Binder substitutions against an ImmA/IrrE family metallo-endopeptidase

The target is an ImmA/IrrE family metallo-endopeptidase from Actinomyces.

Target sequence: MGTVTDRRIEWMESVAHVAGVTVEYTPTSSLDGFYEHAQRRITINSRLSTVQTVGVLAHELIHALHAHDGPQTEAIEARVDKLAARLLISPAEYAQAERLCGPHAGAIARELELPCWVVQAWQEQAYPMRDASSASRCNDECW

Starting minibinder sequence: NPPNRENVELFTRLILVLLEMEAEEGGLEEYGYSEEEIMELVRDFIEKHGEKALIALIAAMSGREIVEYLKKVRAQ

A model of the two together, with the target as the first chain:
Amino acid sequence: MGTVTDRRIEWMESVAHVAGVTVEYTPTSSLDGFYEHAQRRITINSRLSTVQTVGVLAHELIHALHAHDGPQTEAIEARVDKLAARLLISPAEYAQAERLCGPHAGAIARELELPCWVVQAWQEQAYPMRDASSASRCNDECW
Amino acid sequence: NPPNRENVELFTRLILVLLEMEAEEGGLEEYGYSEEEIMELVRDFIEKHGEKALIALIAAMSGREIVEYLKKVRAQ
Repeated sequence: MGTVTDRRIEWMESVAHVAGVTVEYTPTSSLDGFYEHAQRRITINSRLSTVQTVGVLAHELIHALHAHDGPQTEAIEARVDKLAARLLISPAEYAQAERLCGPHAGAIARELELPCWVVQAWQEQAYPMRDASSASRCNDECW
Repeated sequence: NPPNRENVELFTRLILVLLEMEAEEGGLEEYGYSEEEIMELVRDFIEKHGEKALIALIAAMSGREIVEYLKKVRAQ
């Protein structure tokens, strides 16, 4: 019944809802998603693919669980990206994908059915690259 | 009912994520728990009390508080 990606979205929606956080899907033109702490609401752009949705929802769920309110610093956003990647990819899953596809983030992302930025964020932790935190924002172009 | 294996792994990683964010915010470099320790605690708790109860803890407590609570409940 449903893919791994579908089950992870359902799991994250369940965590949000029990935690008192609503998840809404609506067409937006400017953002992939955001969390509004005053409303206890995650909003996800409904035009995203399922692959994009799983990544954005993980990112916003981490904001929600830490009660982040409003825009965060670039450093915090980069950390949230890395934490989202750790939530979504186990070391065993990563190792298997890397063995099958080689180390390129785009290939691994296609294998894992995750956004490229998620794989890049995972790689930055596992293979320290000393990058600026902005690498995650160009993932749409990787995939 | 035995706990869903995939969900045990997801909850374990979620708690680790909470611990890592706490450590960074508090200036601590280490939270002192292994992934294996947390996974066993999560599995035991879900088996006895269910996933919804665990989510309620996650919503109400810090990562450190969650782990210490799970240890206390298991010891009872």

All structures and binding outcomes here are computer predictions, not measurements.

Problem 1. For predicted binding, is the binder variant p.Arg13Asn an upgrade or a downgrade?

Solution. A downgrade. In the binder's first helix, Arg13 hydrogen-bonds to the backbone of target Arg86 and Leu87 and rests against Leu87 and Ser90, although its charge lies close to target Arg8. The shorter, neutral asparagine escapes that repulsion but holds only Leu87. Binder Leu14, Lys52 and Ile55 also lose some packing, and the lost grip seems to outweigh the relief. The starting design remains the incumbent, the best so far.

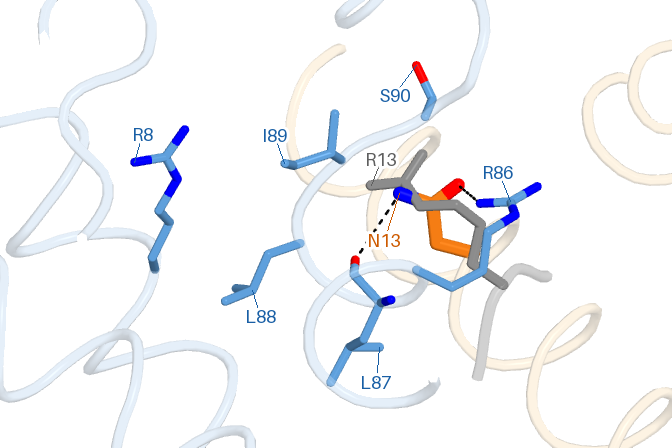
The p.Arg13Asn site, with the old side chain in gray, the new one in orange and target residues, including Arg8, Arg86, Leu87 and Ser90, in blue. The close-ups each come from a single predicted structure, whose polar contacts are dashed; a bond that most other predictions lack is treated as absent in the text.

Problem 2. How does p.Glu9Lys/p.Ala59His compare with the incumbent in predicted affinity?

Solution. It falls far short. Position 9, in the first helix, has no lasting target contact with either charge. Position 59, in the third helix, meets target Ala19 as either alanine or histidine. Binder Glu6 loses its salt bridge to target Arg7, and binder Arg13 its bond to the Arg86 backbone. This round cannot divide the blame between the substitutions.

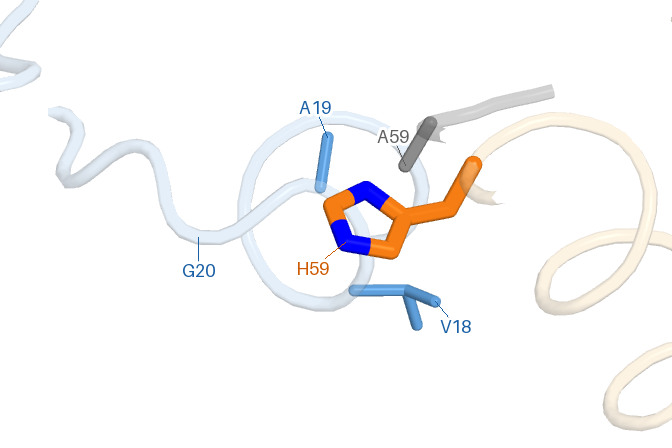
The p.Ala59His site with target Val18, Ala19 and Gly20.

Problem 3. Would p.Asn7Asp/p.Glu9Lys be worth keeping for binding?

Solution. No, predicted binding declines. In the first helix, Asp7 keeps the asparagine's contact with target Trp11 and adds a salt bridge to target Arg7, while Lys9 pairs with target Glu93. However, the binder again loses the Glu6 bridge to Arg7 and the Arg13 bond to Arg86, and its Leu14 leaves target Leu65. New charge pairs need not bring a net gain.

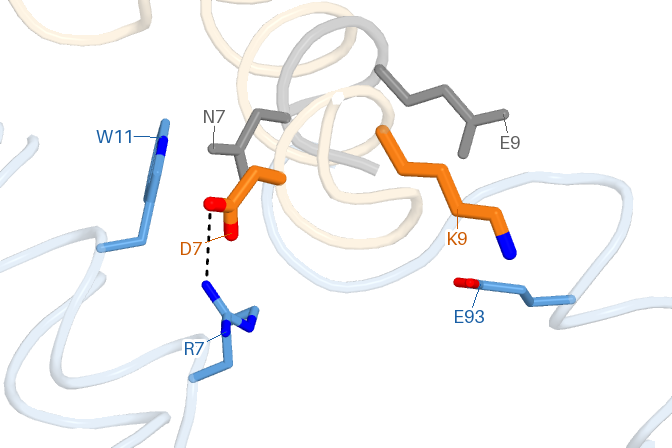
The p.Asn7Asp/p.Glu9Lys sites with target Arg7, Trp11 and Glu93.

Problem 4. Is p.Leu14Trp/p.Ala59Leu a predicted upgrade or downgrade?

Solution. A large downgrade. Binder Leu14, in the first helix, lies against target Trp11 and Leu65, and tryptophan also reaches Val15. Leucine at binder position 59 adds target Val18 to Ala19. Yet binder Arg13 loses its bond to Arg86, and Glu24 its packing on target Arg79. The extra bulk may disturb how the helices sit, though neither substitution is isolated.

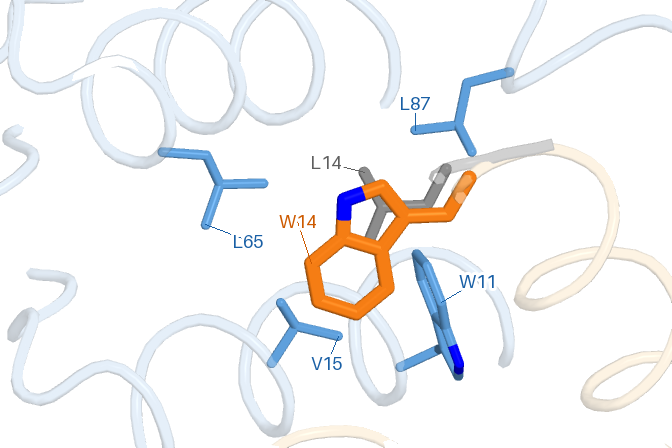
The p.Leu14Trp site with target Trp11, Val15, Leu65 and Leu87.

Problem 5. How does p.Ala59His alone compare with the incumbent in predicted affinity?

Solution. It falls far short, enough to account for round 2. Both side chains touch target Ala19 and nothing else changes, so the contacts do not explain the drop. Plausibly, a spot that suits a methyl group has too little room for a polar ring.

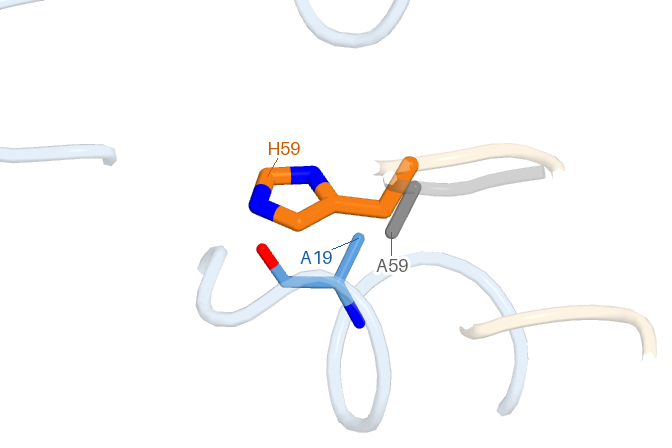
The p.Ala59His site with target Ala19.

Problem 6. Would p.Glu9Lys alone be worth keeping?

Solution. No, modelled binding declines. Like the glutamate, Lys9 finds no stable partner, and the binder loses the Glu6 bridge to target Arg7 and the Arg13 bond to target Arg86. A positive charge one turn from binder Arg13, which already sits near target Arg8, may unsettle this region.

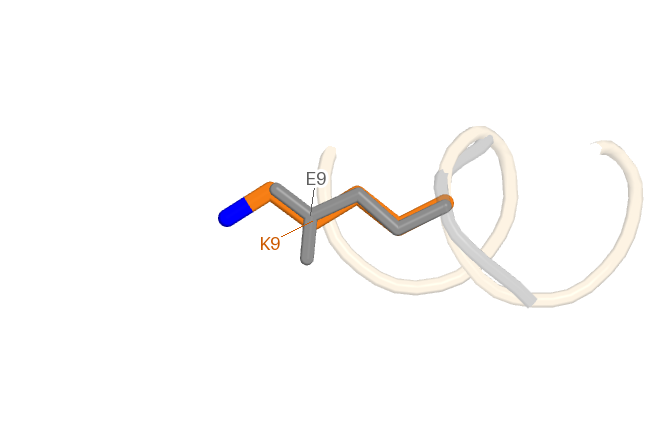
The p.Glu9Lys site, with no target residue close enough to be drawn.

Problem 7. Is p.Arg13Asn/p.Ile55Leu a predicted upgrade or downgrade?

Solution. An upgrade, and the pair enters the incumbent. In the third helix, Leu55 keeps the isoleucine's contacts with target Val15 and Val18 and extends to Ser14. Binder Asn13 now hydrogen-bonds to target Arg86 as well as the Leu87 backbone, and touches Ser90. Binder Leu14 trades target Leu65 for Val15. Since the asparagine alone fares worse, leucine's different branching probably helps the binder settle, but whether it would help alone is untested.

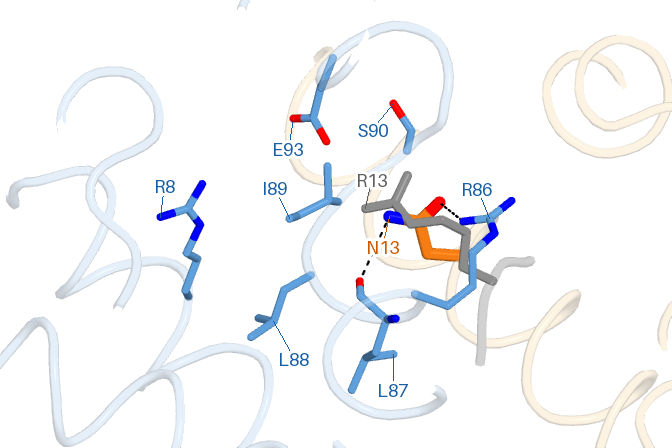
The p.Arg13Asn site with target residues including Arg8, Arg86, Leu87 and Ser90.

Problem 8. How does p.Asn13Asp/p.Glu35Asp compare with the incumbent in predicted affinity?

Solution. It falls far short, and no reliable bound arrangement emerges. In the incumbent, Asn13 bonds to target Arg86 and the Leu87 backbone, while Glu35, in the second helix, pairs with Arg86 and touches target Pro91. Aspartate cannot donate a hydrogen bond to a backbone carbonyl as asparagine can, and it shortens the reach of position 35. Either could matter.

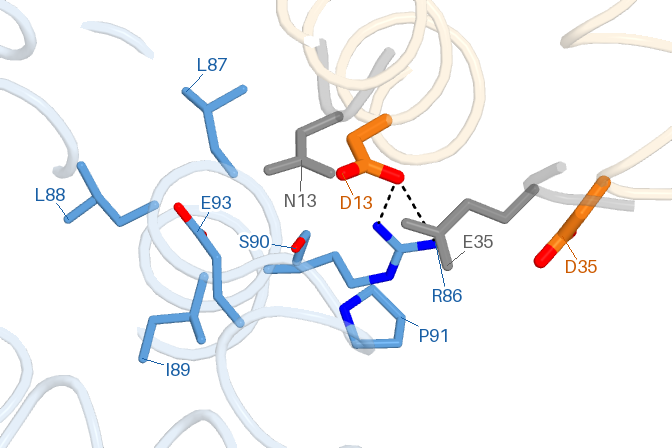
The p.Asn13Asp/p.Glu35Asp sites with target residues including Arg86, Leu87, Ser90 and Pro91.

Problem 9. Would p.Glu9Lys be worth keeping on the current incumbent?

Solution. Yes, predicted binding improves, and it is carried forward. In this background, binder Glu9 sits against the equally negative target Glu93. Lysine turns that repulsion into a salt bridge, bonds to the target's Leu88 backbone and touches Ser90, despite approaching target Arg8. The reversal from round 6 shows that context matters: replacing binder Arg13 may have made a positive charge here easier to accommodate.

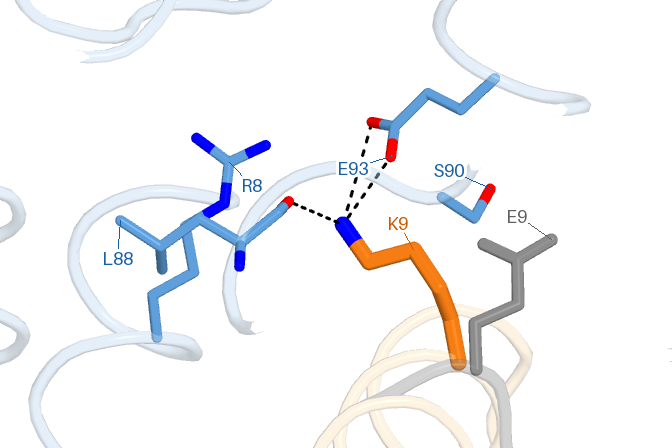
The p.Glu9Lys site with target Arg8, Leu88, Ser90 and Glu93.

Problem 10. Is p.Phe11Met a predicted upgrade or downgrade?

Solution. A downgrade. Both residues pack from the first helix onto target Trp11, but a flexible methionine probably fits the indole less well than an aromatic ring does. Binder Leu55 also leaves target Ser14, and a new hydrogen bond from binder Glu51 to Trp11 does not compensate.

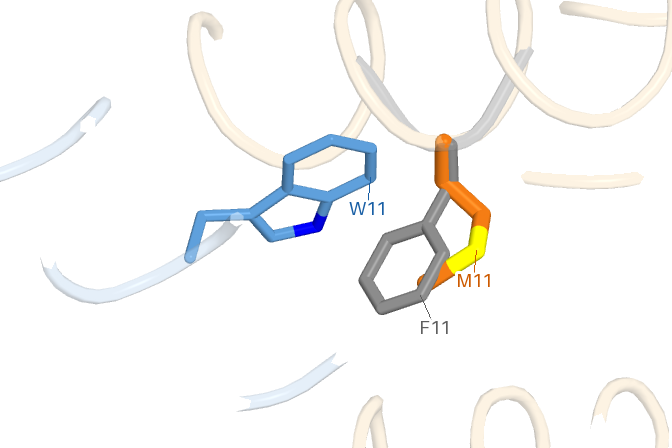
The p.Phe11Met site with target Trp11.

Problem 11. How does p.Leu16Phe compare with the incumbent in predicted affinity?

Solution. It matches closely, so the incumbent stands. Leu16, in the first helix, has no regular target contact, whereas phenylalanine reaches target Arg86. Binder Asn13 gains a bond to that arginine, but Glu20 loses its bridge to it and Lys9 its bond to target Leu88. The changes appear to cancel.

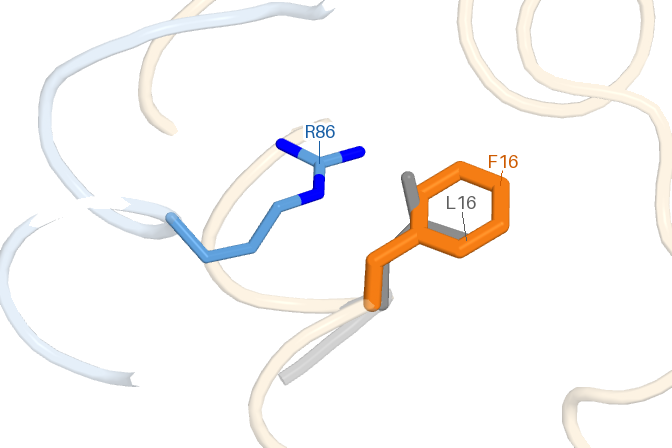
The p.Leu16Phe site with target Arg86.

Problem 12. Would p.Leu10Val/p.Leu14Met be worth keeping?

Solution. No, predicted binding declines sharply, leaving no dependable model of the complex. These first-helix leucines flank target Trp11, with Leu10 also meeting target Arg8, and Leu14 meeting Val15 and Leu87. Valine is shorter and less suited to a helix, and methionine is more flexible. Together they may loosen this hydrophobic cluster.

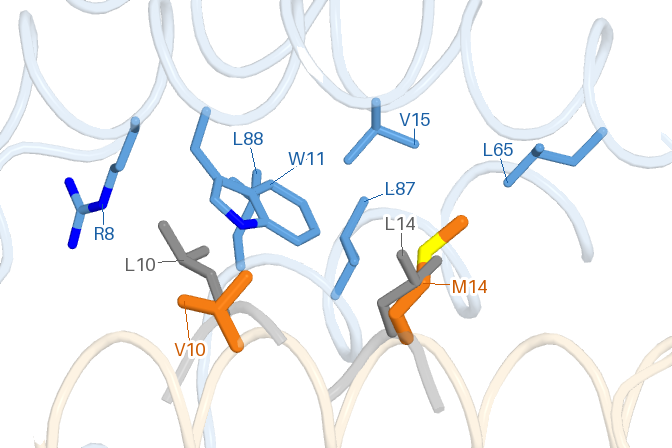
The p.Leu10Val/p.Leu14Met sites with target residues including Arg8, Trp11, Val15 and Leu87.

Problem 13. Is p.Lys52Arg a predicted upgrade or downgrade?

Solution. Neither; a sideways move, and it is not retained. This third-helix lysine touches target Val18 in the starting design but has no steady contact in the incumbent. Arginine preserves the charge and finds no partner either.

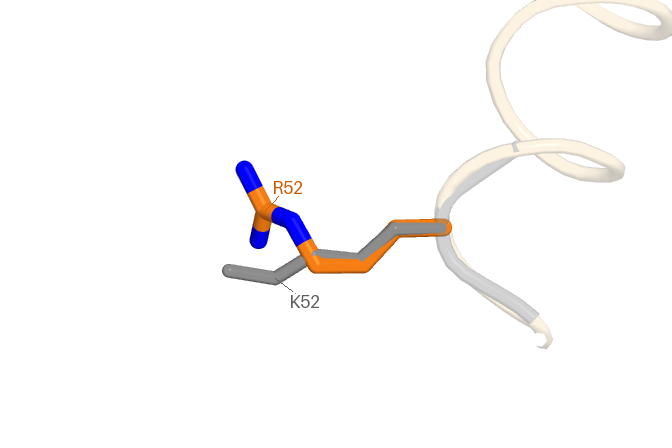
The p.Lys52Arg site, with no target residue near enough to appear.

Problem 14. How does p.Tyr69Glu compare with the incumbent in predicted affinity?

Solution. It is about level, and the tyrosine stays. Neither residue engages the target from the fourth helix, which probably explains why such a different side chain is tolerated. Binder Glu35 leaves target Pro91 without evident cost.

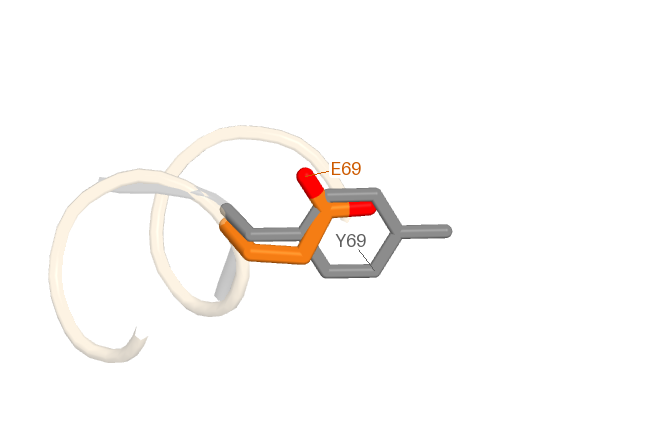
The p.Tyr69Glu site, with no target residue within drawing range.

Problem 15. Would p.Leu10Trp/p.Leu14Pro be worth keeping?

Solution. No, computed binding declines steeply, and the binder's placement becomes uncertain. Both leucines around target Trp11 are replaced again. Tryptophan may crowd the space beside target Arg8, while proline lacks the backbone hydrogen a helix needs and may kink it. Their separate effects are unknown.

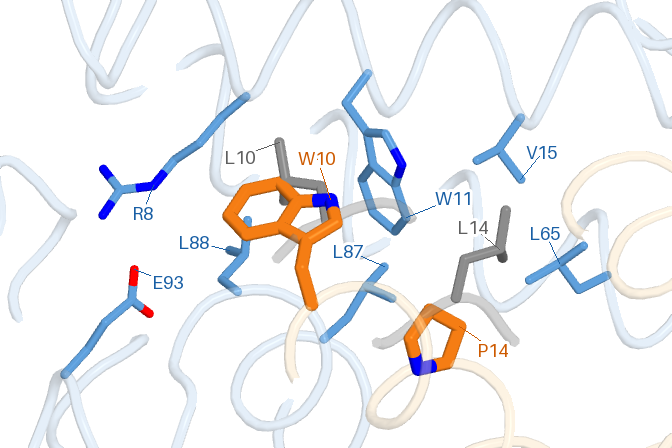
The p.Leu10Trp/p.Leu14Pro sites with target residues including Arg8, Trp11, Val15 and Leu87.

Problem 16. Is p.Glu30Pro a predicted upgrade or downgrade?

Solution. Neither, and the incumbent is unchanged. Position 30 lies in a binder loop and holds no target contact before or after. Loops generally accept proline more readily than the middle of a helix does.

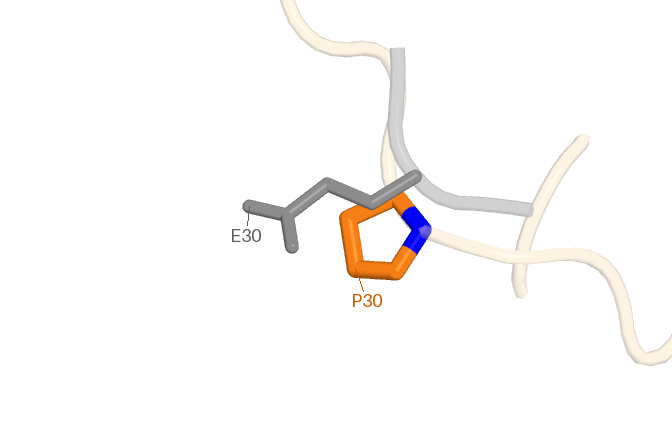
The p.Glu30Pro site, with no target residue close enough to show.

Problem 17. How does p.Met21Tyr/p.Glu35Asp compare with the incumbent in predicted affinity?

Solution. It matches closely and is not adopted. In the first helix, Met21 touches target Leu65 and His66, whereas tyrosine keeps only His66. Binder Asp35 retains target Pro91 and forms a bridge to Arg86 as binder Glu20 loses its own. The tolerance of Asp35 here points to Asp13 as the problem in round 8, although the backgrounds differ.

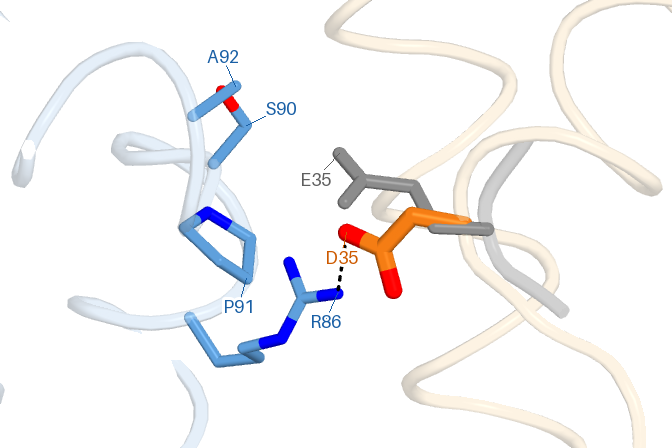
The p.Glu35Asp site with target Arg86, Ser90, Pro91 and Ala92.

Problem 18. Would p.Asn7Asp be worth keeping?

Solution. Not especially; predicted binding barely changes. Binder Asn7 now rests against target Arg7, and aspartate adds a salt bridge to that contact. If the pair is exposed to water, the attraction may only repay the cost of partly desolvating the charges.

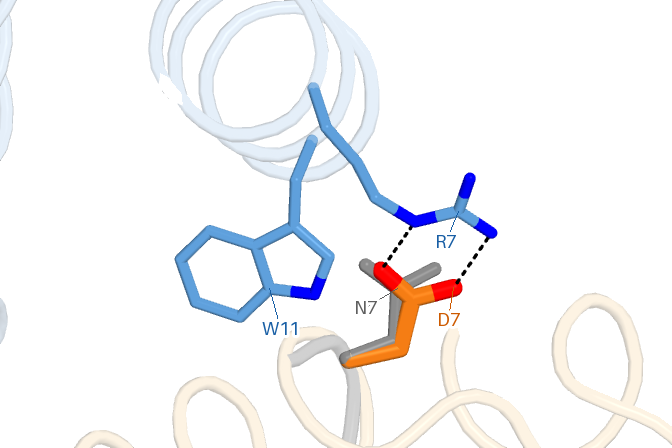
The p.Asn7Asp site with target Arg7 and Trp11.

Problem 19. Is p.Asn4Asp a predicted upgrade or downgrade?

Solution. Neither, so the asparagine stays. In the binder's N-terminal loop, aspartate replaces packing on target Arg7 with a salt bridge, while binder Glu6 and Asn7 stop packing on that arginine. The exchange seems to be even.

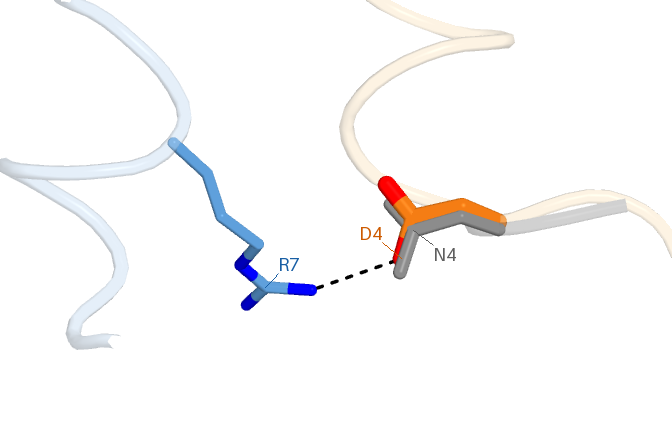
The p.Asn4Asp site with target Arg7.

The best design overall is the incumbent from round 9, p.Glu9Lys/p.Arg13Asn/p.Ile55Leu. It is predicted to bind far better than the starting design, with a confidently modelled interface.

Final sequence: NPPNRENVKLFTNLILVLLEMEAEEGGLEEYGYSEEEIMELVRDFIEKHGEKALLALIAAMSGREIVEYLKKVRAQ

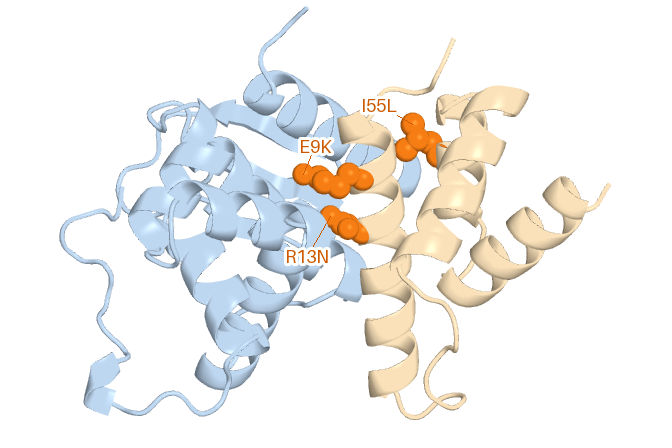
The final complex, with the target in pale blue, the binder in pale orange and the side chains that differ from the start as orange spheres.

The predictions favor a hydrophobic face of binder Leu10, Phe11 and Leu14 around target Trp11, with an aromatic ring preferred to methionine at position 11. From the third helix, they favor Leu55 across target Ser14, Val15 and Val18, and a small alanine at position 59. Beside the target's stretch from Arg86 to Glu93, they favor a neutral hydrogen-bonding Asn13, provided Leu55 accompanies it, and a positive Lys9 once both are present. Binder Glu6, Glu20 and Glu24 complement target Arg8, Arg79 and Arg86, though their individual value is untested.

The predictions argue against histidine at binder position 59, against replacing the leucines at 10 and 14 together and, less certainly, against aspartate at 13. Extra salt bridges to target Arg7 and substitutions away from the interface bring no predicted gain.